Fitting a nanobody to a rhodanese domain-containing protein

How do you grip a surface that is acidic in one place and oily right next door? That was the problem posed by our target, a rhodanese domain-containing protein from Rhodobacterales. The site mixed carboxylates, which are costly to take out of water, with aromatic rings and exposed strand backbone.

Here is the target: MRSASSLAFRLLAGLGLAATLSMPVSAQEVFITQELPFFEFDNGVEFHVIERNQDTEATIPDAFAKTSRKCPPFCIQPLEVADGVSTLGELELLTFLEEKVQDGSGALIDARVETWYRGGTIPGSINIAFNLFENPDSNPFLVPVLQLFGAVQSSDGTWDFTNAKDLALFCNGPWCGQSPRAIRNLMSVGYPAEKLNYYRGGMQAWLSLGLSVHVPESS

And here is the starting nanobody: QVQLQESGGGLVAAGGSLRLSCAASGNTFNLLSMGWYRQAPGKERELVASIYANGKAKYADSVKGRFTISRDNAKNTVYLAMASLKPEDTAVYYCAARARPPGGGTTYSVGSYAYWGQGTQVTVSS

Predicted complex (target, then binder):
Amino acid sequence: MRSASSLAFRLLAGLGLAATLSMPVSAQEVFITQELPFFEFDNGVEFHVIERNQDTEATIPDAFAKTSRKCPPFCIQPLEVADGVSTLGELELLTFLEEKVQDGSGALIDARVETWYRGGTIPGSINIAFNLFENPDSNPFLVPVLQLFGAVQSSDGTWDFTNAKDLALFCNGPWCGQSPRAIRNLMSVGYPAEKLNYYRGGMQAWLSLGLSVHVPESS
Amino acid sequence: QVQLQESGGGLVAAGGSLRLSCAASGNTFNLLSMGWYRQAPGKERELVASIYANGKAKYADSVKGRFTISRDNAKNTVYLAMASLKPEDTAVYYCAARARPPGGGTTYSVGSYAYWGQGTQVTVSS
């Protein structure tokens, strides 16, 4: 117990008044859920932590704060992309990271163009811009993308998706058609709908909940 | 600012059991996952087990089914229950903890640990 404040411990504090001061532990006040203060996962190469911003006065960046955008092209997307494709919220996306991305059986795809990705993305995502899925009948760049996902191409050009990854795709928000288009193009080449997941909330929902953002390095 | 102190090592016969403890003290708010590593003489340090703050655990293949890691977040303590010990388990066992870096960031190298204990010897006799 000390002058004014120094032994903060004094408002104070049933303390052994001697030198071994148990500093006040900053309590984490903003949890993800009641039982989940923050979320950790690793993919064998990188370790990620996801938590909510502890500053309850923080606001989202101006680029995501607008309530209206021109439609077209920024039209409100349906809740569901297609029959058999699951739509995920944030908690279901955390489960996908833990159960699928962590062991390599799934991938989280940031379907935005590279400039958005480099400005900040969801931890654990990889960037494959939506235009790399366009024109699937005539797009040679789709072949290495499907192979990256674990699809196997036969000599006659047909695809086997038996061991292909589960995918979760997102873009900027519910007004962003990029990830629904990517999903529909994947289905058009035979990617099973049950392996496709849509994170409709996108970066806007992610940011509005104060969830952690990863800024990729250029290296 | 965080100190890790291991305890519970010692000499034990093959087939026996030990329980290691690692108490974290100091500014423990920033701690993330914690784990146990071991180093036998002349060998590189290797992961034994790690545990996330939420209690989910990972194990090296050589110890699965024999070792159990647990943590008590209220006490900032991690435990390693070791059963069916073999002479090959003889090593110095180190506690390690990840922490949020002061400059922020959400992505780390998997092997990056901010704090290490001094180690506790485990010797398993034939």

Every structure and every effect on binding was computed, and none was measured. Numbering runs sequentially along each chain and follows no antibody scheme. All mutations were in the nanobody, and each mutant was compared with the reference, meaning the best design up to that point.

1. We begin in CDR1 with F29M, where the phenylalanine rested against target V25. Computed binding held steady. Methionine reached the same valine, so either hydrophobic side chain seemed able to do this job. The reference kept F29.

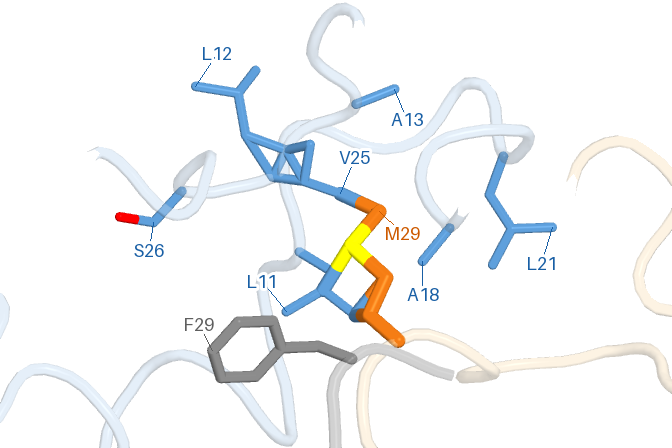
F29M near target V25 and S26, with the old side chain in gray, the new one in orange and target residues in blue. Dashes in these pictures mark polar contacts in a single prediction; only those that persist from model to model count as bonds in the text.

2. L32F put a ring in place of a leucine that lay against target F38 and F47. Predicted affinity was far lower. No reliable pose emerged, and my inference is that the space beside those two rings was too tight for a third.

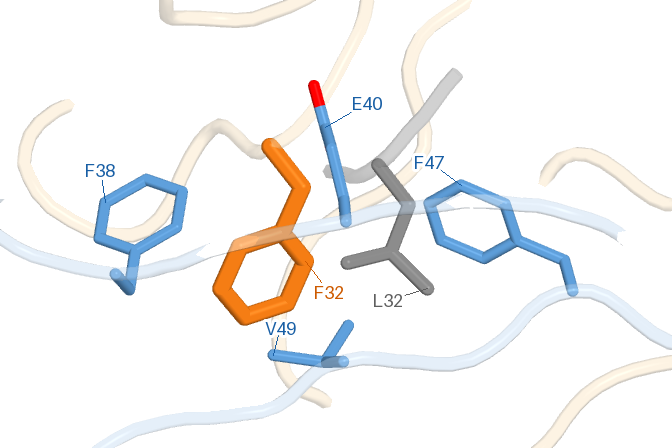
L32F among target F38, E40, F47 and V49.

3. In CDR3, Y108L replaced a tyrosine that both leaned on target F47 and paired with it backbone to backbone. Computed binding went down sharply, and the complex could not be modelled with confidence. Leucine offers the same backbone groups, which suggests that the ring mattered.

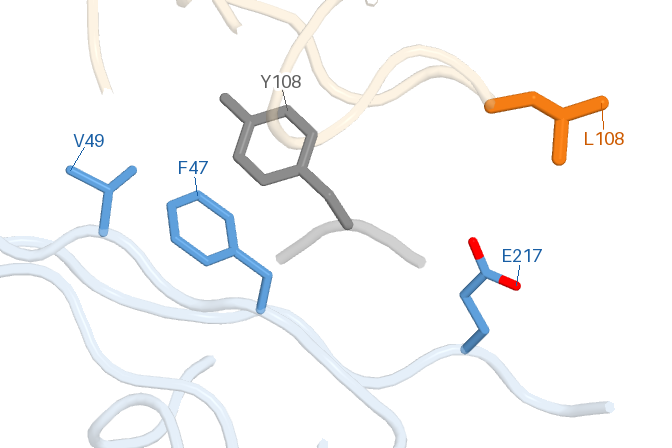
Y108L laid onto the reference pose, beside target F47, V49 and E217.

4. N54Y, in CDR2, changed an asparagine that only grazed target E40 and E98. Computed binding went up a great deal. The tyrosine settled against target P37 and F38, probably burying nonpolar surface that asparagine had left open. Elsewhere, binder L32 reached target V49 and binder R98 formed a salt bridge with target D42, while binder K56 lost its bridge to target E98. This mutant became the reference.

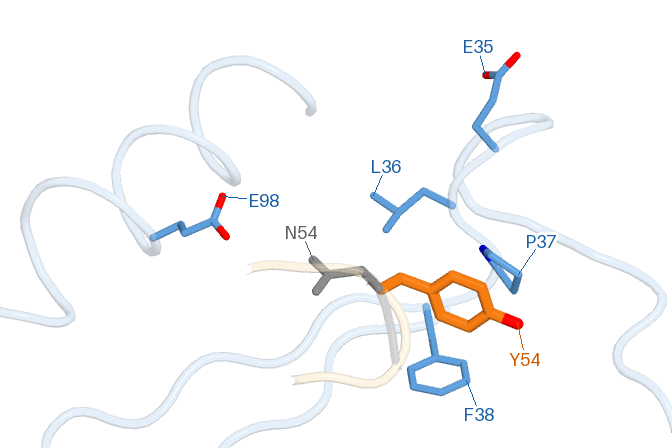
N54Y near target P37, F38 and E98.

5. Y52R exchanged a tyrosine that lay across target E40, F41 and Q102, with hydrogen bonds to Q102 and the backbone of target D42. Predicted affinity was about the same. Arginine contacted target E40, bonded to its backbone and made a salt bridge with target E98, apparently an even trade. Y52 stayed.

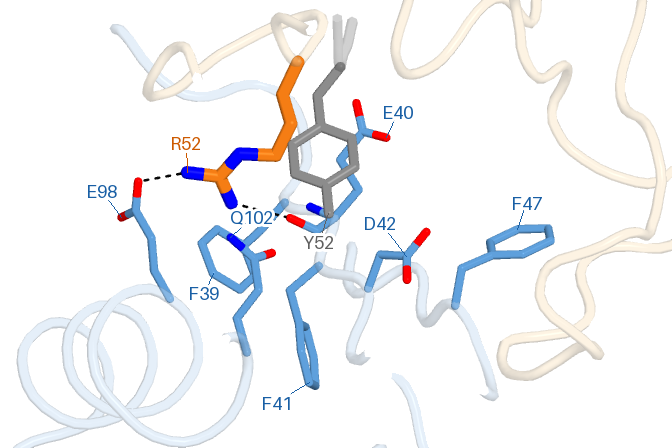
Y52R among target E40, F41, D42, E98 and Q102.

6. Y113A trimmed a CDR3 tyrosine that had no lasting contact with the target. Computed binding dropped steeply. Alanine had no steady contact either, but the pose moved, and despite some new contacts elsewhere, binder L32 left target F38, F47 and V49. Perhaps bulk at 113 supported the binding loops.

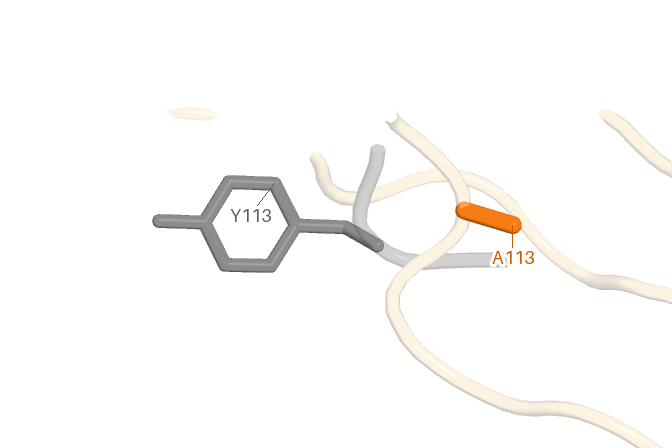
Y113A, with no target residue close enough to be drawn.

7. With T106I we come to a threonine whose backbone hydrogen-bonded to that of target V49. There was little change in predicted affinity. Isoleucine lacked that bond and merely brushed target F47, and binder T107 lost hold of target H214. A new hydrogen bond from binder S33 to target E40 may have compensated. The mutation was not kept.

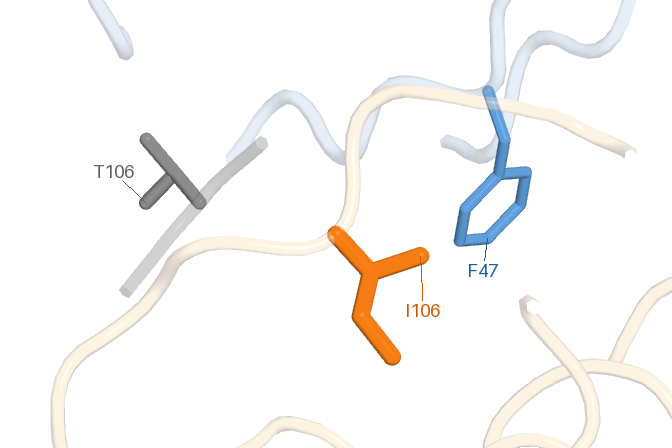
T106I near target F47, with the reference nanobody laid onto the new pose.

8. G55Y added a ring where a CDR2 glycine had scarcely reached target E98. Computed binding went down. The tyrosine only skimmed target E35 and L36, and the interface rearranged: binder K56 regained its bridge to target E98, among other polar gains, while binder L32 and Y52 came off target F47 and F41, respectively. The loop may have depended on glycine's small size or flexibility.

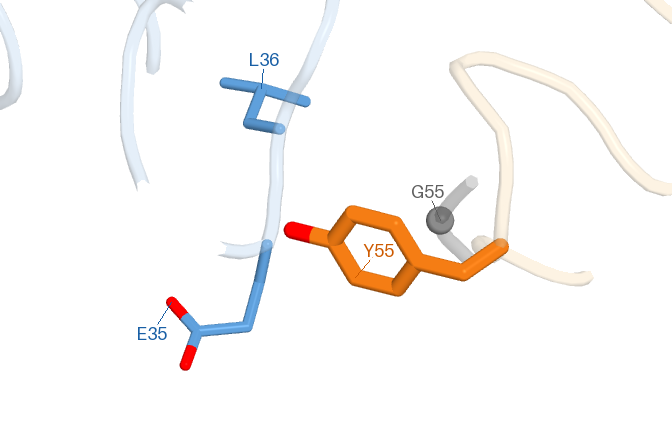
G55Y near target E35 and L36, with the reference nanobody laid onto the new pose.

9. R100N replaced a CDR3 arginine that rested on target F38 and formed a salt bridge with target E51. The result was a much lower predicted affinity, with no dependable pose. Short, neutral asparagine presumably supplied neither the reach nor the charge, though this mutant could not separate the two.

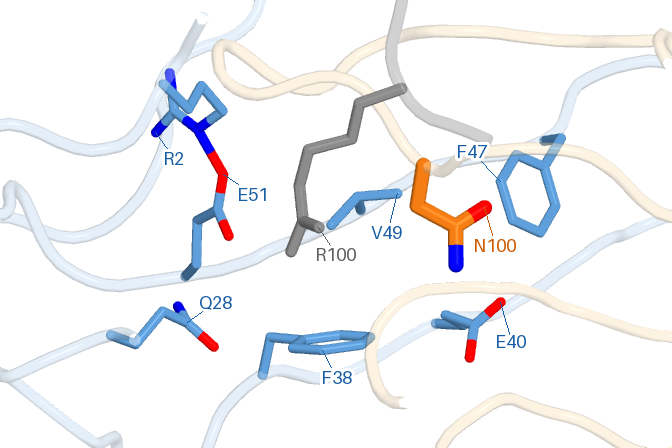
R100N laid onto the reference pose, near target F38, V49 and E51.

10. Y54T put threonine where the tyrosine covered target P37 and F38. Computed binding fell a long way. Threonine retained only P37, while binder L32 lost target F47 and V49, and binder Y52 lost target F41. It was probably too short to span the patch.

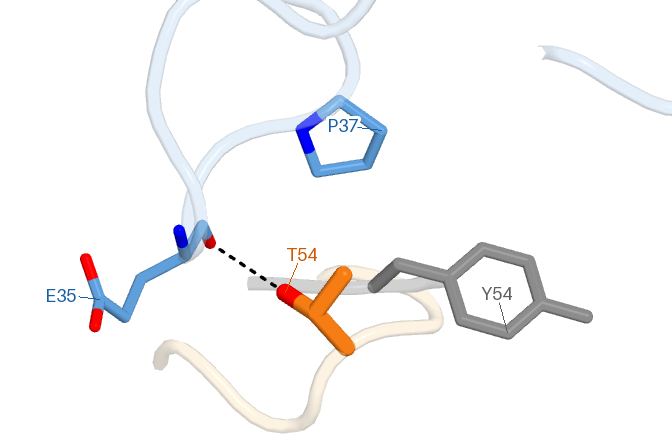
Y54T near target E35 and P37, with the reference nanobody laid onto the new pose.

11. T106S removed a methyl group from the threonine paired with the backbone of target V49. Predicted affinity was higher. Serine preserved that pairing and added a hydrogen bond to the backbone of target V213, possibly because an unbranched side chain could turn its hydroxyl more freely. The reference now carried N54Y/T106S.

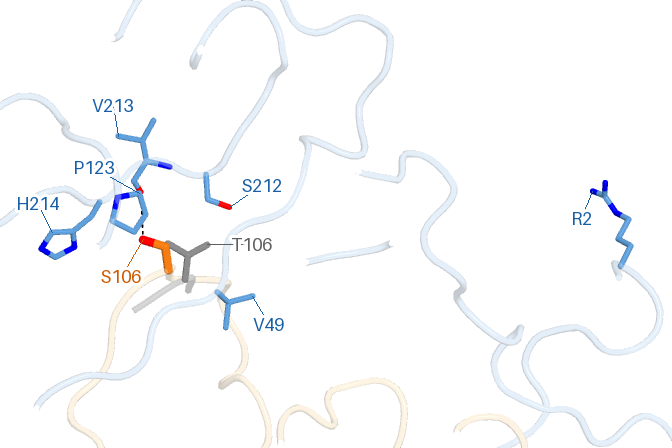
T106S beside target V49, S212, V213 and H214.

12. Y54V set a branched hydrophobe in place of the ring lying on target P37 and F38. Computed binding went far down, leaving no trustworthy pose to inspect. Valine is shaped much like threonine, and being nonpolar did not seem to make up for its small size.

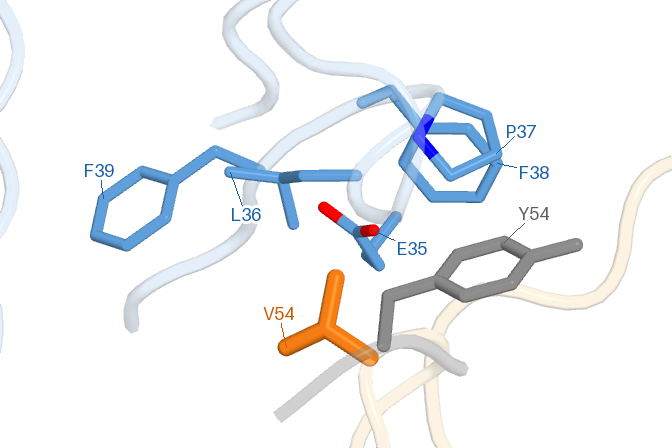
Y54V laid onto the reference pose, near target L36, P37 and F38.

13. Y52S kept a hydroxyl but removed the ring from the tyrosine that engaged target E40, F41, D42 and Q102. Predicted affinity came out much lower. The pose was uncertain, but since arginine had been tolerated, the likely problem was lost bulk and reach.

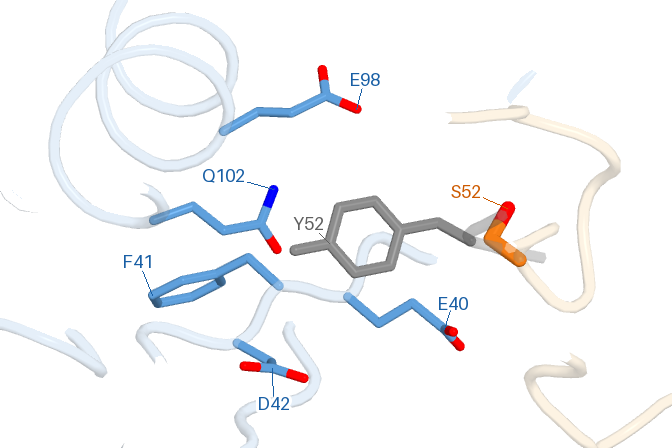
Y52S near target E40, F41, D42 and Q102.

14. Y113L returned to the CDR3 tyrosine with no steady target partner. Here computed binding went up. Leucine nestled against target F47 and binder R100 gained target V49, although binder L32 gave up F47 and binder V110 gave up target E46. Leucine plausibly kept the bulk that alanine lacked while fitting the target better than tyrosine. The reference became N54Y/T106S/Y113L.

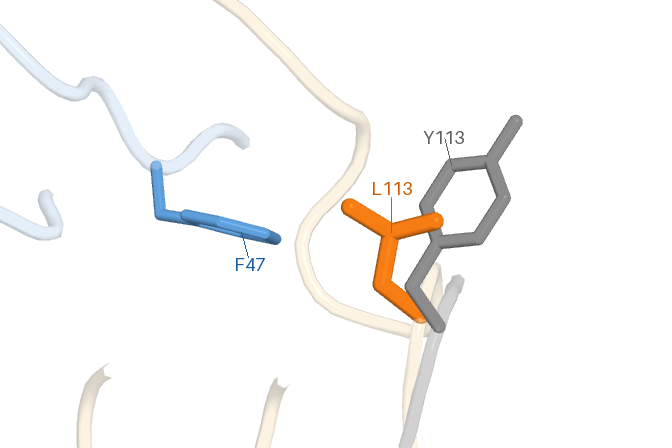
Y113L beside target F47.

15. Y52F took the hydroxyl off a tyrosine that contacted target E40, F41, D42 and Q102 and hydrogen-bonded to Q102 and the D42 backbone. Predicted affinity hardly moved. Phenylalanine lay against the same residues without those bonds, suggesting that filling the space mattered more. The reference retained tyrosine.

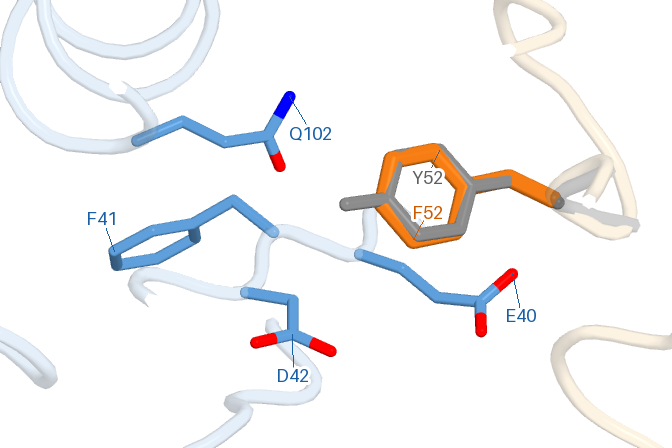
Y52F among target E40, F41, D42 and Q102.

16. S106I replaced the serine bonded to the backbones of target V49 and V213. This mutant had lower predicted affinity. The pose shifted, and the V49 pairing survived while the V213 bond disappeared. Isoleucine had earlier matched threonine, so it probably just surrendered what serine had gained.

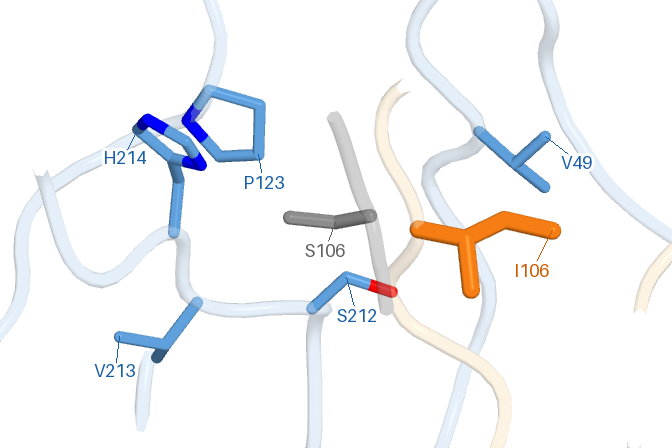
S106I beside target V49, S212, V213 and H214.

17. Y54D placed a carboxylate where the tyrosine met target P37 and F38. Computed binding went down heavily, and no pose could be assigned with confidence. Like the other small residues tried here, aspartate probably could not cover the patch, and nearby target glutamates may also have repelled it.

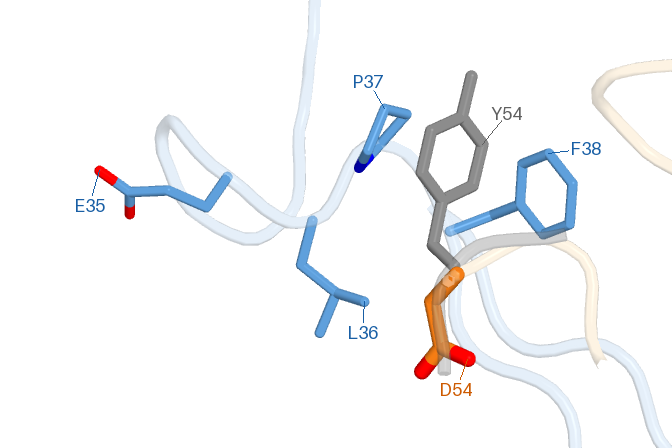
Y54D laid onto the reference pose, near target E35, P37 and F38.

The best design overall was therefore N54Y/T106S/Y113L, with a confidently modelled interface and a far higher predicted affinity than the starting nanobody.

Here is its sequence: QVQLQESGGGLVAAGGSLRLSCAASGNTFNLLSMGWYRQAPGKERELVASIYAYGKAKYADSVKGRFTISRDNAKNTVYLAMASLKPEDTAVYYCAARARPPGGGSTYSVGSLAYWGQGTQVTVSS

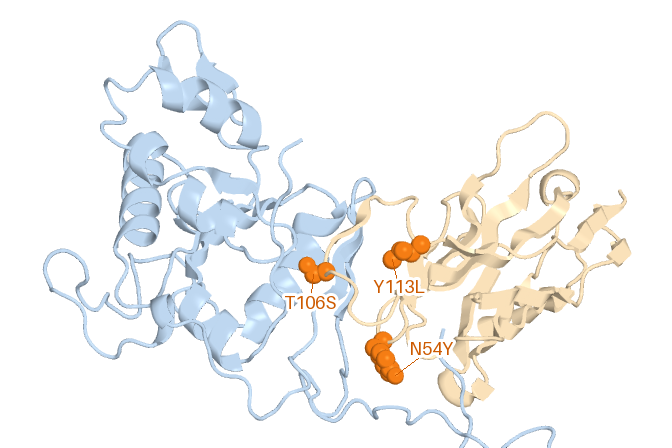
The final complex, with the target in pale blue, the nanobody in pale orange and the N54Y/T106S/Y113L side chains as orange spheres.

So what did this target want? The predictions favored a CDR3 that paired with the target's strand, using the backbones of binder 106, 108 and 110 against target V49, F47 and V45. Serine suited 106, where it also reached the backbone of target V213. For the nonpolar surface, they favored tyrosine at binder 54 over target P37 and F38, leucine at binder 32 against target F38 and V49, and binder Y108 and L113 on target F47.

Among the acidic residues, the favored design paired binder R100 with target E51, and binder R98, which was never mutated, with target D42. Binder 52 appeared to need size above all, since tyrosine, phenylalanine and arginine served about equally. The predictions argued against small side chains at binder 52, 54 and 113, against a bulky ring at 32 or 55, and against giving up the arginine at 100 or the ring at 108.